The starting design was a nanobody modelled against a beta-lactamase-inhibitor-like PepSY-like domain-containing protein from a Bacteroidales bacterium, with all three of its CDR loops touching the target. Residues are numbered sequentially along each chain, not by an antibody scheme.

Target sequence, possibly a single domain: MKKLFSIILLAVCLLVGSQTSDARQLSRQDIPEFVKAFNQQLPQSVGNGMKLQKVELANGGSVFQCVFSLDPSVLGTTSGELISEFSKLSREDRKELFGAEINELRALVPIPVKILISFPDGKSFVVKTDDL

Starting nanobody: QVQLVESGGGLVQAGGSLRLSCAASRRGVYILAMAWFRQAPGKEREFVAKIGRATGSTTYGDSVKGRFTISRDKGKNTVYLQMDSLKPEDTAVYYCAAFTLWYDDDSGGGGYYWGQGTQVTVSS

This is the structural model for those sequences.
């Protein structure tokens, strides 16, 4: 799957022109303008029942947070069941499920990255990434 | 890229048993859960059973609860459906499905992958 990476890569291209092959991180001074511009293109569908809703600077500007929404009814399940599945993932499973996406985000932004998954019933889940 | 191959279908007398298998092969995508659905001629596709990868939690459709059992190989993407006390009403094409979190392609692709199906026919 490359939908999330494609969306982020496109947004970086728009910020720095058409030079997508540069593989540069965003400068720290560019992050706020990137966040503002990128959010104007969101939400975007990135999976079955899953959307990237917004990106934001969190924790006083020290963390780059990606906020996803996930609609459990599209998957024939509940938020409780999905949260239970996510919370029971081993480190190996979390690495396989989110690791490539986390690493790609870390390569693009120069501050720590946090992933939040929200559900329609108001519940949420923070993906544990500190050991990845 | 997920490919699903069902096997184990066939003809069986009412009251008999069958065991279906579904092997998933994947490249670069995590399968979050696997499930069985069925479709009889002229009817809509019906949920049969699902099993979560991390929890092993199972859920069954009302029409098969108590008669069918979904299970999986530990650490593998292979699931089984043990079908006992079969009835003529269980006659259908049985489909394996895999659920993924992320899209694998652009539009038209979802987080679901489907097998081609295996026929189960229960004679009275």
């Amino acid at each position: 799957m490359k939908k999330l990476f494609s969306i982020i890569l496109l947004a970086v291209c728009l910020l720095v022109g058409s030079q997508t092959s540069d593989a540069r991180q965003l400068s720290r001074q560019d992050i706020p303008e990137f966040v503002k511009a990128f959010n104007q293109q969101l939400p975007q569908s990135v999976g079955n029942g899953m959307k990237l809703q917004k990106v934001e600077l969190a924790n006083g500007g020290s963390v780059f947070q990606c906020v996803f929404s996930l609609d459990p009814s599209v998957l024939g399940t509940t938020s409780g069941e999905l949260i239970s599945e996510f919370s029971k993932l081993s480190r190996e499973d979390r690495k396989e499920l989110f690791g490539a996406e986390i690493n790609e985000l870390r390569a693009l932004v120069p501050i720590p990255v946090k992933i939040l998954i929200s559900f329609p019933d108001g519940k949420s889940f923070v993906v544990k990434t500190d050991d990845l | 890229q997920v490919q699903l191959v069902e096997s184990g279908g066939g003809l069986v007398q009412a009251g008999g048993s069958l065991r279906l298998s579904c092997a998933a092969s994947r490249r670069g995508v995590y399968i979050l859960a696997m499930a069985w659905f069925r479709q009889a001629p002229g009817k809509e596709r019906e949920f049969v059973a699902k099993i979560g990868r991390a929890t092993g939690s199972t859920t069954y459709g009302d029409s098969v609860k108590g008669r069918f059992t979904i299970s999986r190989d530990k650490g593998k993407n292979t699931v089984y459906l043990q079908m006992d006390s079969l009835k003529p009403e269980d006659t259908a094409v049985y489909y394996c499905a895999a659920f993924t979190l992320w899209y694998d392609d652009d539009s038209g692709g979802g987080g679901y992958y489907w097998g081609q199906g295996t026929q189960v026919t229960v004679s009275s």

In CDR1, R26 formed a salt bridge with target E96, while Y30 and L32 rested on neighboring helical residues. CDR2 lay along the helix bearing target E81 and E85. From CDR3, L101 and W102 reached into a hydrophobic patch that included target M50, F68 and F98, and Y103 paired its backbone with the strand at target V46. All structures here were computed, and every effect on binding is a prediction rather than a measurement.

The first trial, G109E in CDR3, was predicted to be neutral. Neither glycine nor glutamate held a lasting contact with the target, so the added charge had no evident partner. The starting design remained the baseline.

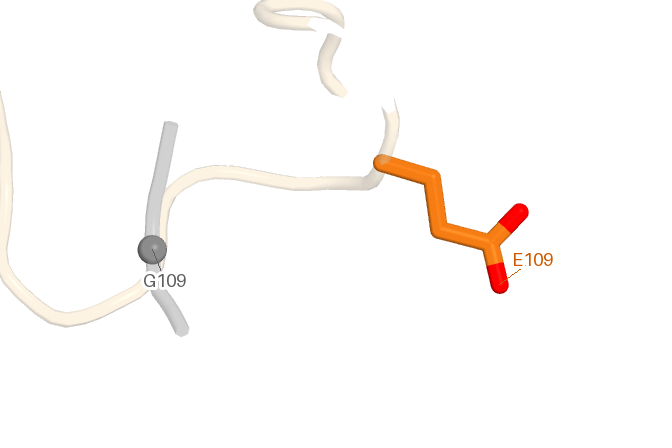
G109E, with the old binder overlaid on the new pose and no target residue near enough to draw; close-ups show old side chains in gray, new ones in orange and target residues in blue. Dashes in these pictures mark polar contacts in a single prediction; the discussion ignores those that don't recur across predictions.

T55K, in CDR2, was disfavored by the calculation. Threonine had fitted against target S84, E85 and K88, hydrogen bonding to E85 through both backbone and side chain. The lysine variant could not be placed reliably, perhaps because it removed the hydroxyl and brought a long, positive side chain near K88.

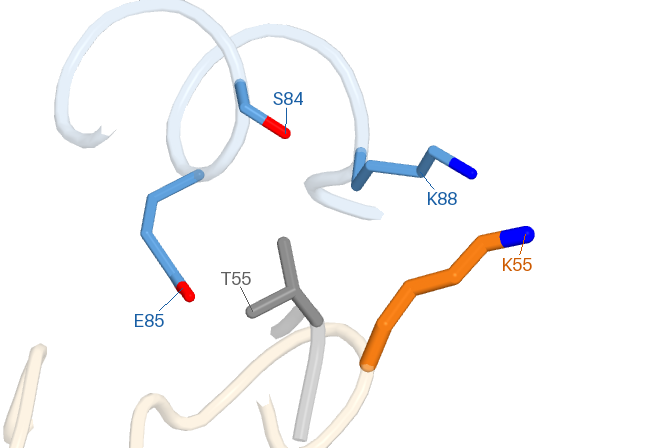
T55K overlaid on the earlier pose, beside target S84, E85 and K88.

G52F, also in CDR2, was predicted to be strongly beneficial. Glycine had only grazed target E85, whereas the phenyl ring lay against T77, E81, L82 and E85. The backbone of binder R53 gained a hydrogen bond to E85, although binder K50 lost its salt bridge to E81. The ring probably filled empty space, since even glutamates offer nonpolar carbons to pack against. This design became the baseline.

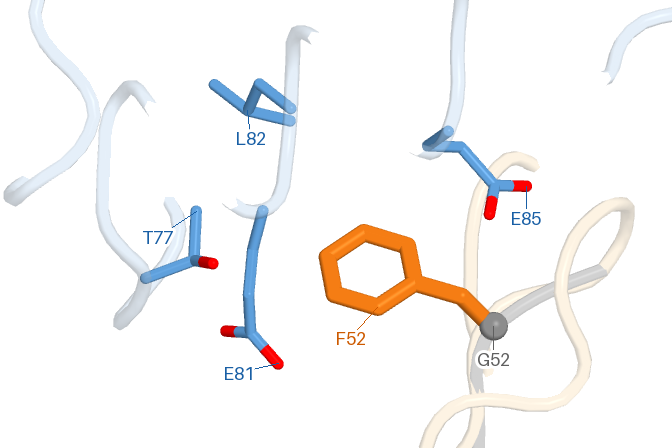
G52F with target T77, E81, L82 and E85.

The CDR2 pair F52Y and A54S was far inferior by the score. Tyrosine kept contact with target E81 and E85 but left T77 and L82. Serine lost the backbone hydrogen bond that alanine had made to E85, as did neighboring R53, and new salt bridges from binder K50 and R53 did not compensate. Either added hydroxyl may have disturbed a close fit.

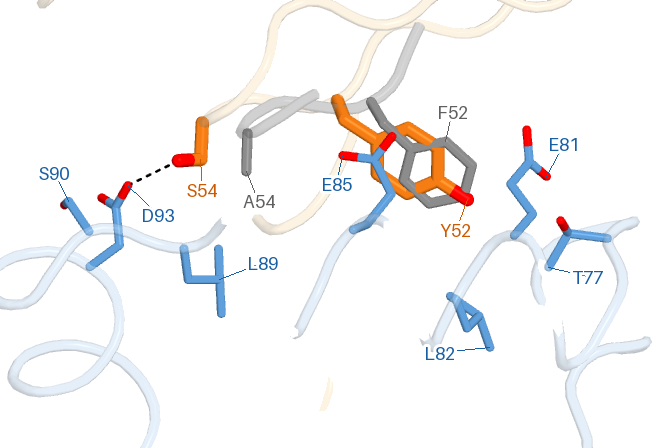
F52Y and A54S near target T77, E81, L82, E85, L89 and D93.

Combining L32T in CDR1 with S107Q in CDR3 made no appreciable difference to the prediction. Threonine touched target E85 more lightly than leucine had, and position 107 had no persistent contact in either form. The pair was not kept.

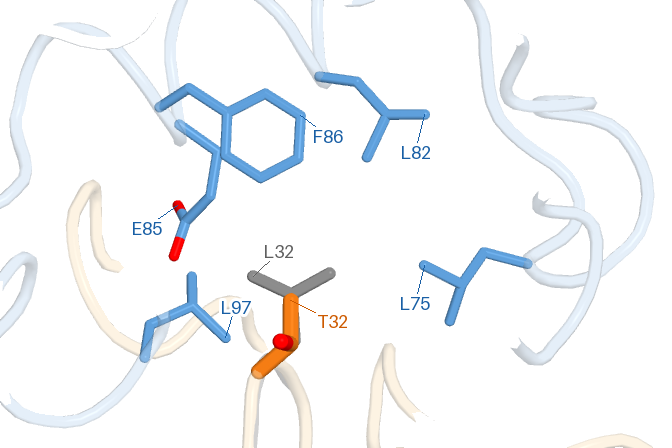
L32T among target L75, L82, E85, F86 and L97.

T59H in CDR2, together with F99E in CDR3, was favored by the calculation. Threonine had scarcely reached target E81, but the longer histidine hydrogen bonded to it. Glutamate at 99 rested on target L75, as phenylalanine had. Binder K50 moved its hydrogen bond from the backbone of target G76 to that of L75, and binder S57 settled against E81, while F52 lost touch with L82. The histidine bond was a plausible source of the gain, but neither substitution was tested alone. Both joined the baseline.

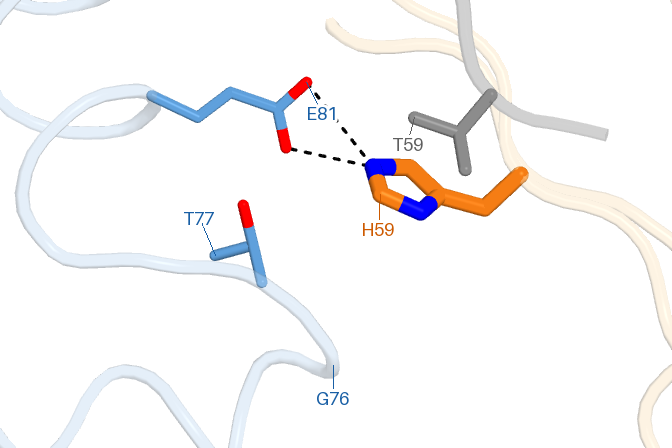
T59H with target G76, T77 and E81.

The next trial, D105M with G111A in CDR3, was predicted to be neutral. Methionine still lay against target M1 but gave up the aspartate's hydrogen bond to its backbone. Alanine made fuller contact with target N48, and binder R53 lost a salt bridge to D93. These changes may have been minor or may have cancelled, and the baseline stood.

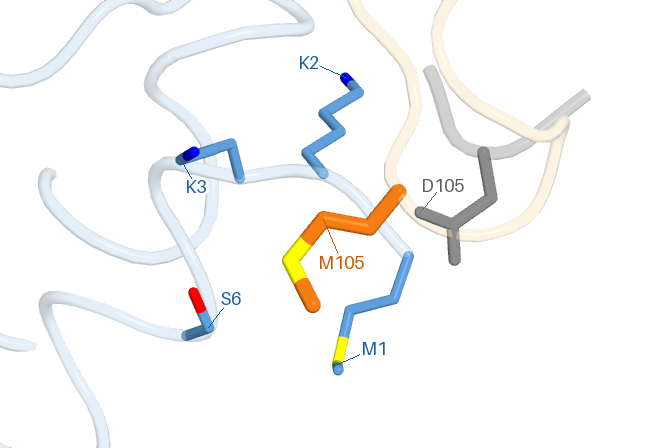
D105M beside target M1, K2, K3 and S6.

L32V with T55N was strongly disfavored, and the calculation yielded no dependable pose. Leucine had only brushed target L75, E85 and F86, whereas threonine had been hydrogen bonded to E85. The earlier results at these positions cast more suspicion on the loss of T55, though valine could have contributed.

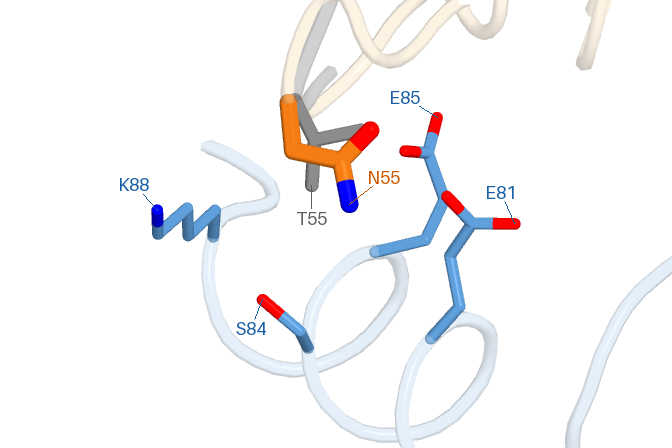
T55N overlaid on the earlier pose, near target E81, S84, E85 and K88.

G111D alone was predicted to be deleterious. Aspartate pressed against target N48, which glycine had hardly touched, so the contacts did not explain the decline. Alanine had been tolerated here as part of a pair, which suggested a problem with aspartate's charge or size more than a need for glycine.

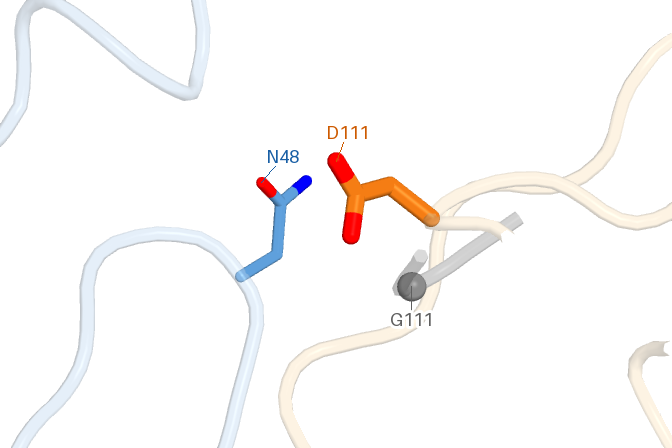
G111D next to target N48.

R26I in CDR1 with S57P in CDR2 proved much inferior by the score. Isoleucine abandoned the salt bridge to target E96, and proline stayed against E81 without serine's hydrogen bond. Binder F52, E99 and L101 also lost contacts. Removing two polar links to the acidic surface probably hurt, and proline may have strained the loop, but their shares could not be separated.

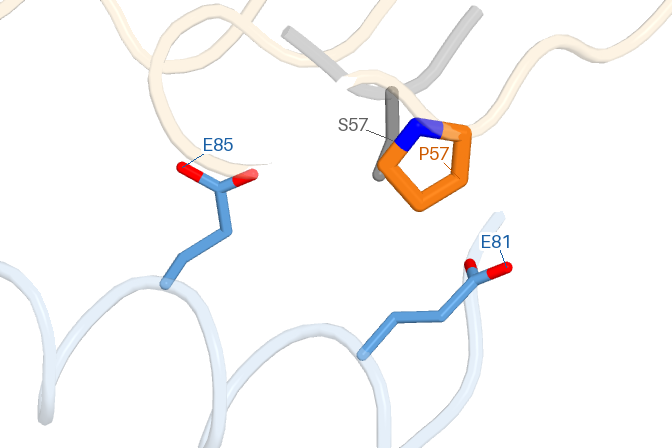
S57P with target E81 and E85.

The CDR2 substitutions R53K and S57R left the prediction essentially level. Lysine kept the backbone hydrogen bond to target E85 but lost the salt bridge to D93, while arginine at 57 replaced a hydrogen bond to E81 with a salt bridge. One ionic pair was thus traded for another, and neither substitution was retained.

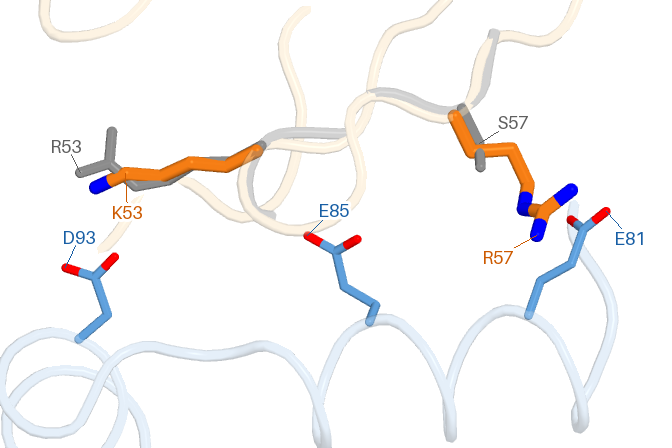
R53K and S57R with target E81, E85 and D93.

W102Y, in CDR3, was predicted to be severely deleterious. Tryptophan had nestled among target V46, M50, F68, F98 and E101 and hydrogen bonded to the backbone of L97. Tyrosine lay instead against K2, L4 and L97. An aromatic ring alone was apparently not enough for a pocket that suited the broader indole and its NH donor.

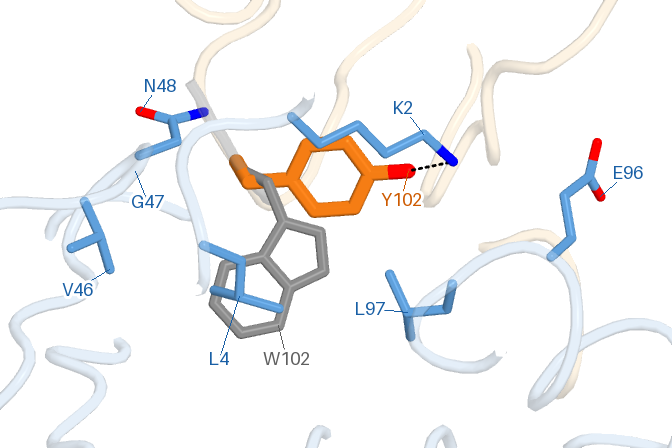
W102Y near target K2, L4, V46 and L97.

The neighboring substitution Y103F was neutral in the calculation and was not adopted. Phenylalanine lost the hydrogen bond to the backbone of target G47, but it still covered S45, V46 and G47 and kept the backbone pairing with V46. The hydroxyl therefore seemed dispensable.

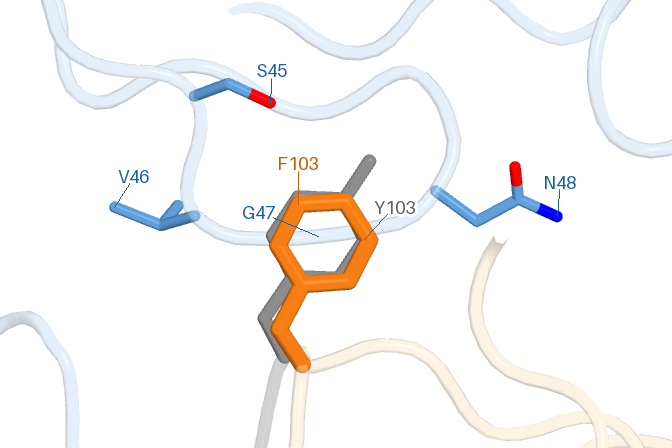
Y103F along target S45, V46, G47 and N48.

R26K was neither superior nor inferior by the score. Lysine preserved the salt bridge to target E96, suggesting that either long, positive side chain could serve. The baseline kept arginine.

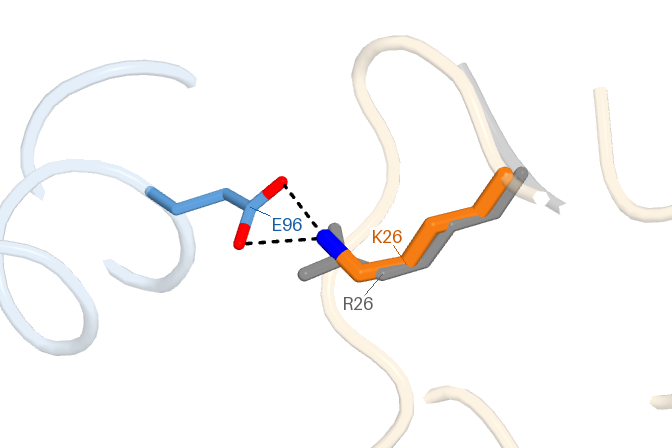
R26K with target E96.

W102S was heavily disfavored by the calculation. Of tryptophan's many contacts, serine retained only a faint touch on target V46, and binder Y103 lost its backbone pairing with that residue. As with tyrosine, vacating the hydrophobic pocket was the likely cost.

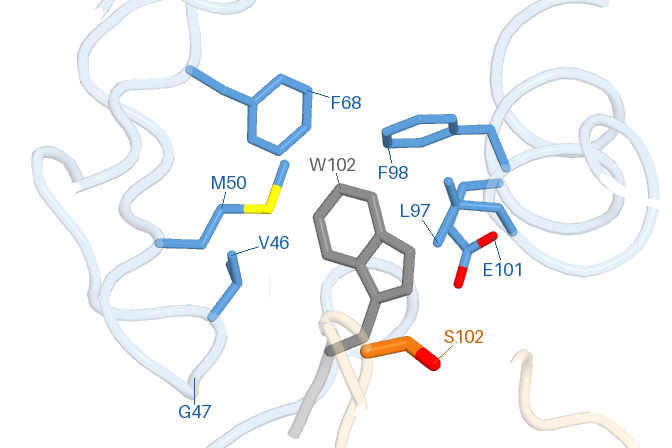
W102S with target V46, M50, F68, L97 and F98.

L32I with F52S was predicted to be markedly deleterious, and no trustworthy pose emerged. Leucine's contacts had been light, whereas the phenyl ring had covered target T77, E81 and E85. Losing the ring was the more obvious explanation, but the starting design had docked with only glycine there, so serine's polarity or the isoleucine may also have mattered.

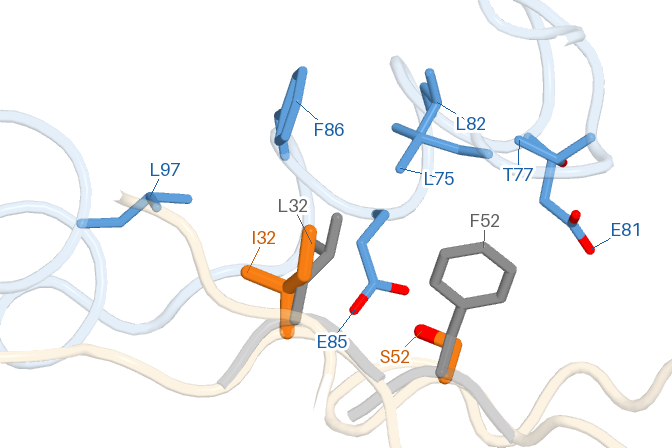
F52S and L32I overlaid on the earlier pose, near target L75, T77, E81, E85 and F86.

The best design overall carried G52F, T59H and F99E. It was far superior to the start by the score, and its interface was predicted with confidence.

Final nanobody: QVQLVESGGGLVQAGGSLRLSCAASRRGVYILAMAWFRQAPGKEREFVAKIFRATGSTHYGDSVKGRFTISRDKGKNTVYLQMDSLKPEDTAVYYCAAETLWYDDDSGGGGYYWGQGTQVTVSS

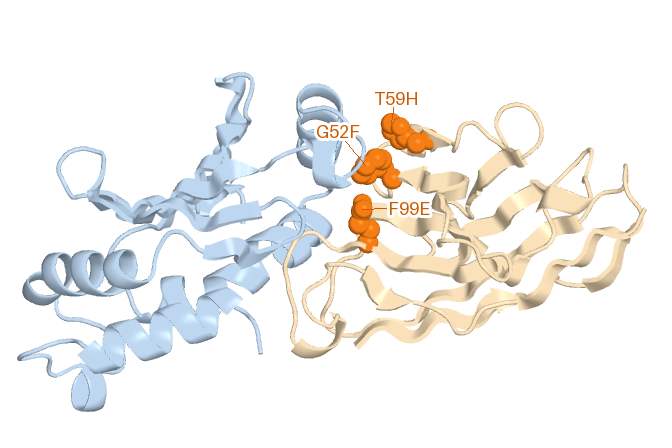
The whole final complex, with the target in pale blue, the binder in pale orange and side chains that differ from the start as orange spheres.

For this target, the predictions favored a hydrophobic anchor in CDR3 and a closely fitted CDR2. The anchor was tryptophan at binder position 102, seated among target V46, M50, F68 and F98. It was flanked by L101, which was never varied, and by tyrosine or phenylalanine at 103, paired with the target strand. Against the helix bearing target E81 and E85, the calculations preferred phenylalanine at 52 and threonine at 55, with histidine at 59 favored in combination with glutamate at 99. The acidic surface was well matched by a positive residue at 26, facing target E96, and a hydrogen bond donor at 57, facing E81. Positions 107 and 109 offered little predicted gain.

The substitutions to avoid, by these predictions, were smaller side chains at 102, lysine at 55 and aspartate at 111. The pairs F52Y with A54S, L32V with T55N, R26I with S57P, and L32I with F52S were also disfavored, without either member being singled out.